The target is a DUF1476-containing protein from Magnetospirillum.

Target sequence: MNCIGKISEDRIAFDHERAFKIRTKGVKLLGLWAATKLGLEAEAADTYARALVTIDFEEAGDEDILRKLLADLEPLGIGRAELVDRLIACVEQASVQ

Starting nanobody, numbered sequentially along the chain: QVQLVESGGGLVQAGGSLRLSCAASGSTSSIIYVGWYRQAPGKERELVAAIVSRDGSTYYADSVKGRFTISRDNAKNTVYLQMNSLKPEDTAVYYCAARLRSTLETYWGQGTQVTVSS

Backbone model:
């Protein structure tokens, strides 16, 4: 395997690990934002956000976390489109920190 | 903990009206919102209307806007759903539910049947 091929394999492994960490942080940020809307504080807010991260680990894709968030937040007037936008923003924020 | 008791369901002809009541007791000061949900046979439970405890703001599903009104009486810890211009498709079991500030779960009443005959 040439040097370029070796670098490509290491970069793929590094990019996957980085992407996983960024996603996890983004979902945690999203959970904390949602907790604020629900009026949760301190430990309760952290518990909510960790529960959201756990849901994301258990199922691939966005659907399970969006379903939970919509169920919790729709009574507050927060709809699916806003939740999708917030998820994107939180993951983007996590990628630059 | 919170206990919720629904009342006011029954049989009504299309075009008629009903008022549902949801009386809350227990740790009611921690309620973020109270929602009315309904479930028809063979369908998933759906949110119909909600009222936020802090500021009284309301939410309505598109299928009921202009026909249903949610309100509350803080002195009685009771939330009402006024249902006007009822249609056969409004037939369902109606549940009130409360979301509490310190929990990840929603507390549910036992439900009250609403049947709209044509």

All structures and effects described here are computed, and none comes from an experiment.

The first mutant is Y33I+Y59W+R101T. In the binder, Y33 of CDR1 hydrogen-bonds to the backbone of target D72 and rests against P75 and L76. Y59 of CDR2 lies along target E74 and hydrogen-bonds to it, while R101 of CDR3 grazes target L38, G39 and L40. The model says these swaps greatly weaken the interface. It cannot place the mutant reliably, and with three changes at once, none can be singled out.

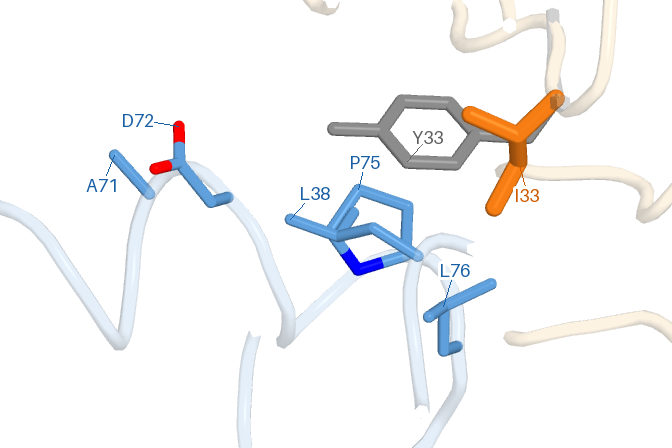
Y33I is superposed near target D72, P75 and L76, with the old side chain gray, the new one orange and target residues blue. Only one of the repeated predictions is pictured each time, with dashes for its possible hydrogen bonds; a bond that most other predictions lack is treated as absent in the text.

R101H changes only the arginine that grazes target L38, G39 and L40. With this swap, the binder is predicted to bind far more loosely, and no dependable pose emerges. Such faint contacts do not explain the loss, though arginine's length or charge may matter.

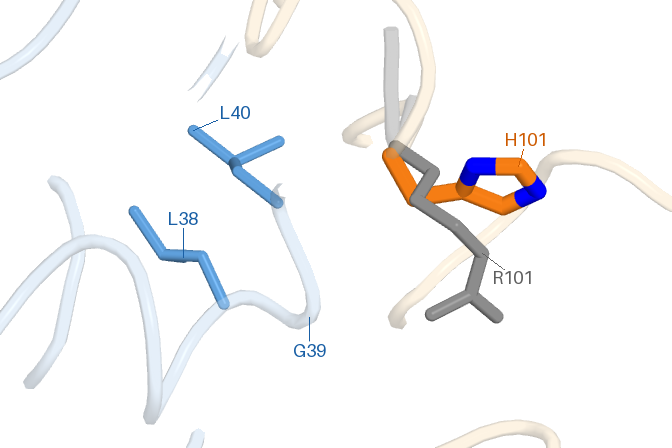
R101H is superposed near target L38, G39 and L40.

Y33M replaces the tyrosine that meets the target's D72 backbone, P75 and L76. Built from the parent, this mutant is by far the weaker predicted binder, with no settled position on the target. Methionine is hydrophobic but has neither a flat ring nor a hydroxyl, so the site probably needs one or both.

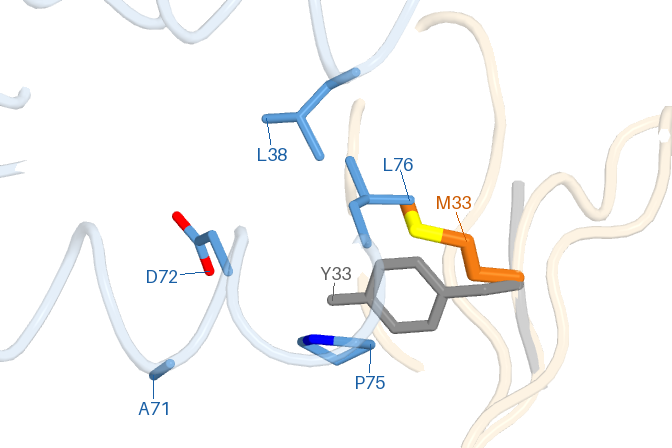
Y33M is superposed near target D72, P75 and L76.

Next is I32Y, at a CDR1 isoleucine that sits against target L38. Predicted binding is sharply diminished, and the model finds no convincing arrangement. A bulky tyrosine may fit poorly where two aliphatic side chains meet.

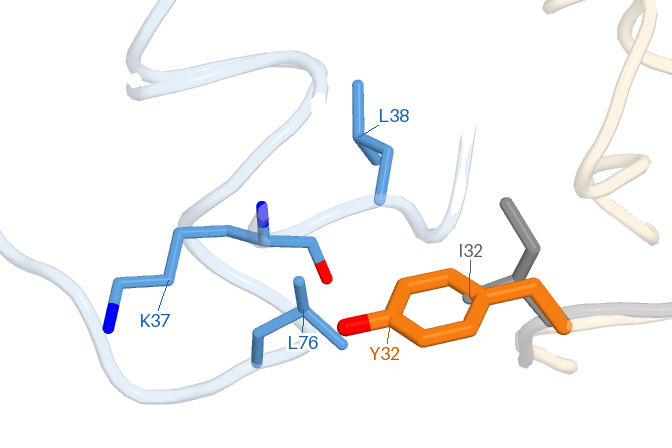
I32Y is superposed near target K37, L38 and L76.

Y59F removes just the hydroxyl from the tyrosine that lies along target E74 and hydrogen-bonds to it. As a result, predicted affinity falls steeply, and the pose becomes uncertain. The bond to E74 seems to matter in this parent, since a purely nonpolar ring does not stand in for tyrosine.

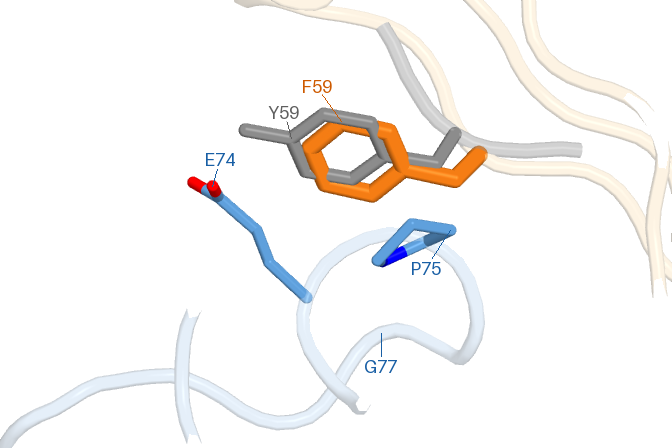
Y59F is shown with target E74, P75 and G77.

I32T+Y59K+R99H alters the binder's contacts with target L38 and E74, along with R99, a CDR3 residue that brushes target Y48 and D72. The model says the interface is much weaker and offers no trustworthy pose. Lysine might in principle pair with the target's glutamate, but any such benefit is invisible in this combination.

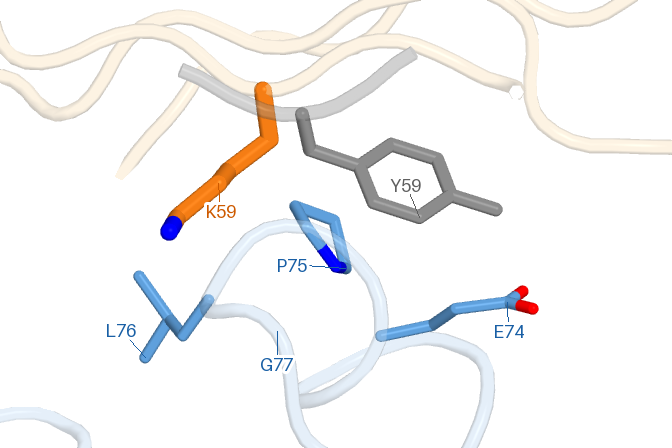
Y59K is shown with target E74, P75, L76 and G77.

In Y33T+V52Y+L104Y, the binder's Y33 is swapped along with V52 of CDR2, which touches target L76, and L104 of CDR3, which skims target T47 and Y48. The mutant is expected to bind far more loosely and cannot be placed with any certainty. Losing Y33 could be enough, judging from Y33M, so this says little about the new tyrosines.

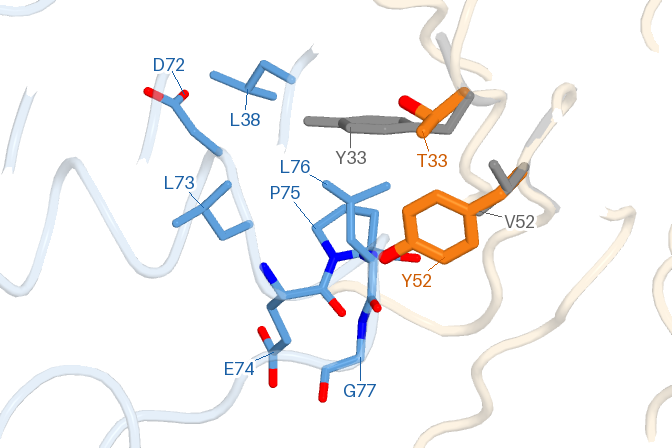
Y33T and V52Y are superposed near target D72, P75 and L76.

I32V+Y33V+S102V shrinks the two CDR1 residues that cover target L38, P75 and L76, and changes a CDR3 serine with no consistent target contact. Against the parent, this is a much weaker predicted binder, again without a reliable pose. Valine cannot supply tyrosine's hydrogen bond or broad face, a plausible cause although three swaps are involved.

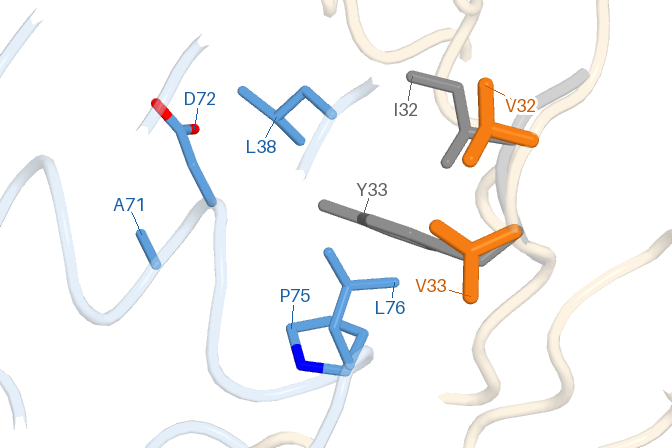
Y33V and I32V are superposed near target L38, D72 and P75.

L104N puts a polar amide in place of the leucine that skims target T47 and Y48. Predicted binding is greatly enhanced, and this mutant becomes the parent. N104 now rests against target L40. In this pose, binder R99 also forms a salt bridge with target D72, and binder R101 meets target G39. The swap may help CDR3 as a whole settle onto the target, rather than answer a need for polarity at 104.

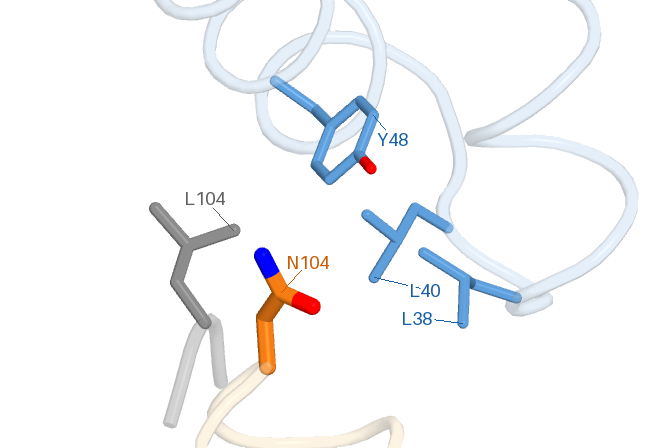
L104N is superposed near target L38, L40 and Y48.

I32T+V52Y+N104F changes the binder residues touching target L38, L76 and L40, respectively. Computed affinity drops sharply, and no credible pose remains. Two added rings may crowd the interface, or threonine may be too polar for the target's leucine, but these causes cannot be separated.

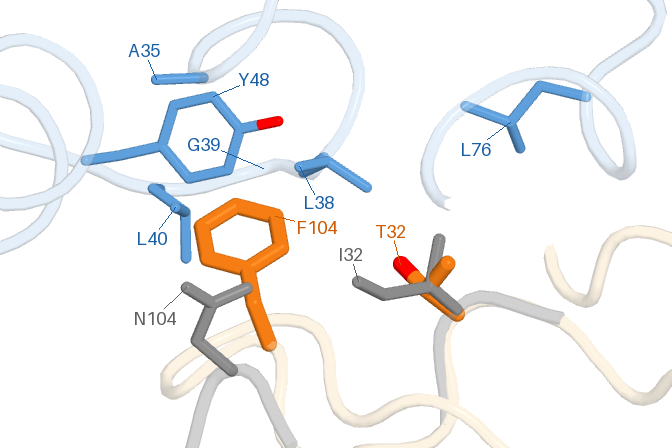
N104F and I32T are superposed near target L38, L40 and L76.

R99L replaces the arginine that lies against target D72 and forms a salt bridge with it. The model says this greatly weakens the interface. L99 only brushes target L38 and D72. Binder Y33 gains contact with D72, and binder Y59 trades its packing against E74 for G77, while binder V52 and R101 lose L76 and G39. Leucine probably offers too little reach to replace arginine, and it has no polar group to suit an aspartate.

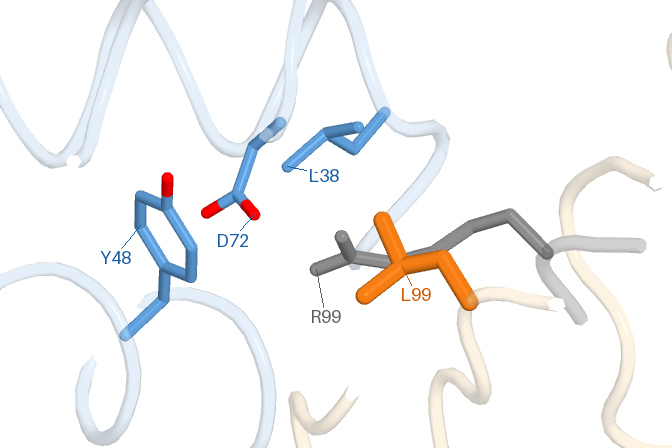
R99L is shown with target L38, Y48 and D72.

I32M+A50P+Y59L changes the binder's partners for target L38 and E74, plus the CDR2 alanine that sits against target P75. With these swaps, predicted binding is far looser and the placement unreliable. Proline could distort the binder's strand, and leucine cannot hydrogen-bond to E74, so there is more than one suspect.

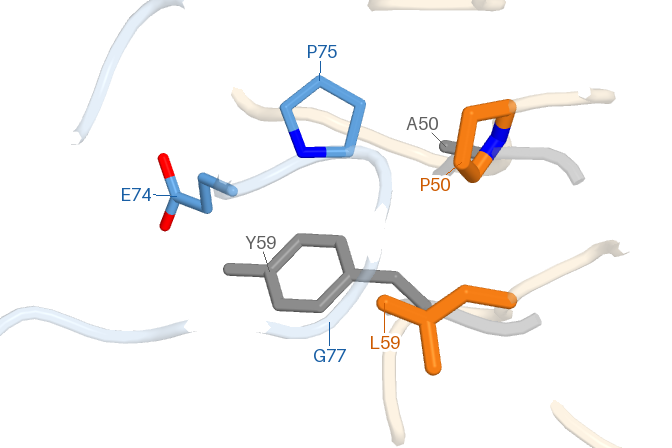
Y59L and A50P are shown with target E74, P75 and G77.

Y59D puts a short acid in place of the tyrosine bonded to target E74. Compared with the parent, it is the weaker predicted binder. D59 makes only glancing contact with target E74, P75 and G77. The ring and hydrogen bond are both gone, and a negative charge beside the glutamate is probably unwelcome.

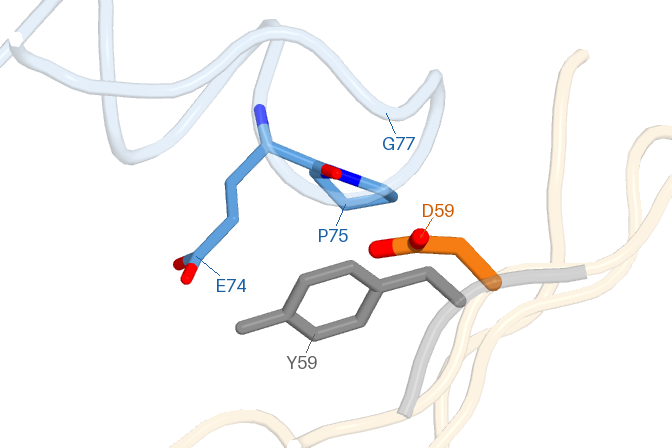
Y59D is shown with target E74, P75 and G77.

Y59I+R99Y+R101Q changes the binder residues that hydrogen-bond to target E74, form the salt bridge with D72 and touch G39. Predicted binding is severely diminished, with no dependable pose. Earlier single swaps at all three positions also lowered it, so the blame cannot be assigned to one.

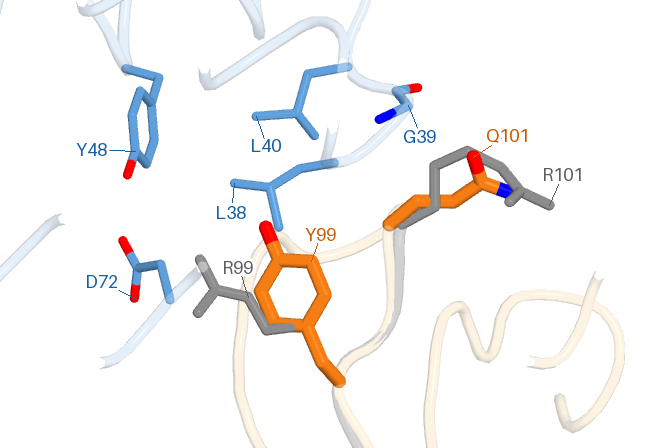
R99Y and R101Q are superposed near target L38, G39 and D72.

I32V+Y59S+N104L shortens the binder's partners for target L38 and E74 and restores leucine where asparagine touches target L40. As a result, predicted affinity decreases greatly. L104 settles against target T47 and Y48, but V32 only grazes L38 and L76, and S59 scarcely reaches E74 and P75. Binder R99 gains target L38 while losing its packing against D72. The smaller side chains at 32 and 59 probably leave too much surface uncovered.

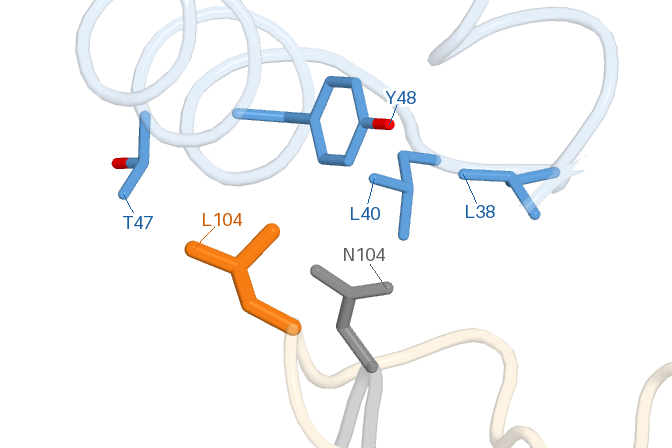
N104L is shown with target L38, L40, T47 and Y48.

Y59H+R99Y+N104L replaces the binder residues that hydrogen-bond to target E74, form the salt bridge with D72 and touch L40. The model says the interface is much stronger, and this mutant becomes the parent. H59 lies against target P75 and G77, Y99 spans L38 and D72, and L104 contacts L40, T47 and Y48 together. Binder Y33 gains packing against D72, while binder V52 and R101 lose L76 and G39.

Broader, well-fitted contact seems to outweigh the lost hydrogen bond and salt bridge. Both R99Y and N104L have appeared in mutants that fared poorly, and Y59H is never tested alone, so the credit belongs to the combination.

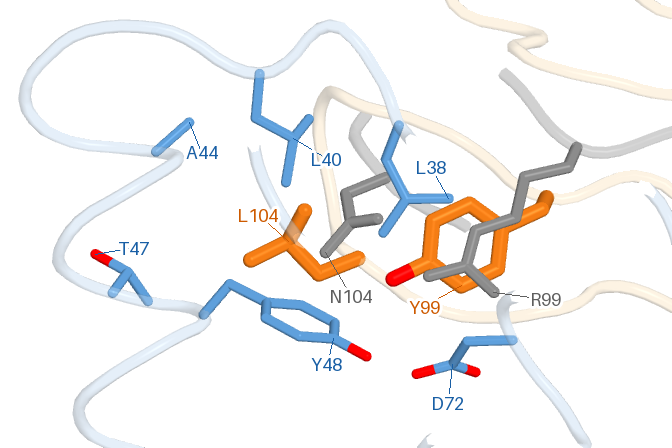
N104L and R99Y are shown with target L38, L40, Y48 and D72.

L104Y enlarges the leucine that contacts target L40, T47 and Y48. With this swap, the binder is predicted to bind more loosely. Y104 keeps all three contacts, hydrogen-bonds to the backbone of target A44, and bonds through its own backbone to target K68. Binder Y33 and Y99 also gain hydrogen bonds, to the target's A71 backbone and D72 respectively. These contacts do not explain the decline, though strain or the cost of burying polar groups might.

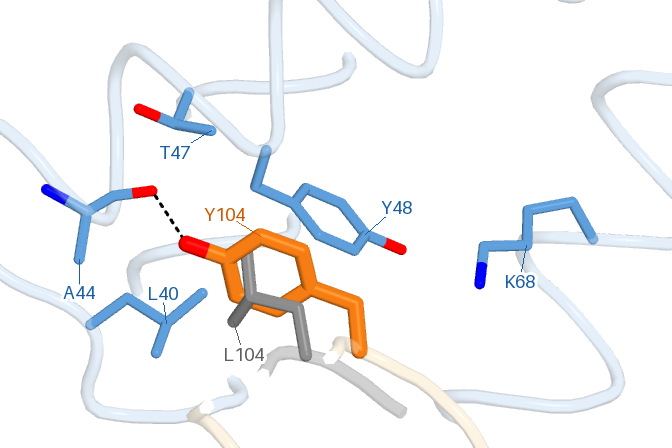
L104Y is shown with target L40, A44, T47, Y48 and K68.

The best design overall is the Y59H+R99Y+N104L mutant. Since position 104 has returned to leucine, it differs from the start only by Y59H+R99Y. Its predicted binding is far stronger than the start's, and the model is confident of its interface.

Final sequence: QVQLVESGGGLVQAGGSLRLSCAASGSTSSIIYVGWYRQAPGKERELVAAIVSRDGSTHYADSVKGRFTISRDNAKNTVYLQMNSLKPEDTAVYYCAAYLRSTLETYWGQGTQVTVSS

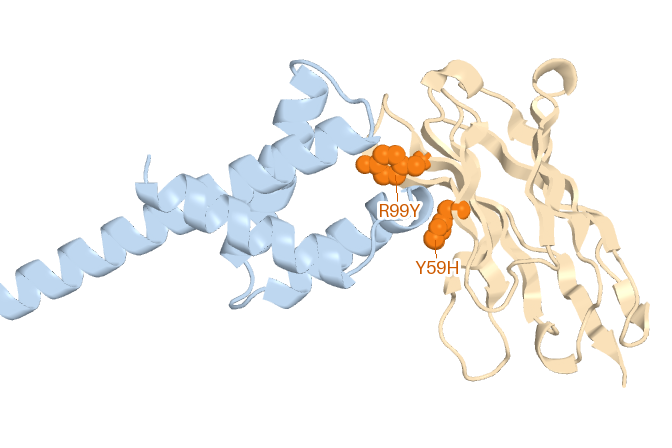
The final complex is shown with the target pale blue, the binder pale orange and the side chains that differ from the start as orange spheres.

For this target, the predictions favor close coverage of two neighboring patches. On the stretch from target D72 to G77, binder Y33 supplies a ring and a backbone hydrogen bond, and every mutant that replaces it fares much worse. The binder's framework L47 and small A50 also rest against target P75. Binder position 59 does best with a ring bearing a polar group, either tyrosine or, in the best combination, histidine.

On the patch formed by target L38, L40, T47 and Y48, the predictions favor isoleucine at binder position 32 and a medium-sized residue at 104, with asparagine or leucine preferred depending on the other swaps. Binder position 99 links the patches and seems to need a long, polar-tipped side chain that reaches target D72, as arginine and tyrosine do. Binder R101 is best kept despite its sparse contacts.

The predictions argue against small, acidic or purely nonpolar residues at binder position 59, aromatic bulk at 32 or 104, and leucine at 99. They also warn against judging a swap by its hydrogen bonds alone, since the best design gives one up and a mutant that adds several is predicted to bind less well.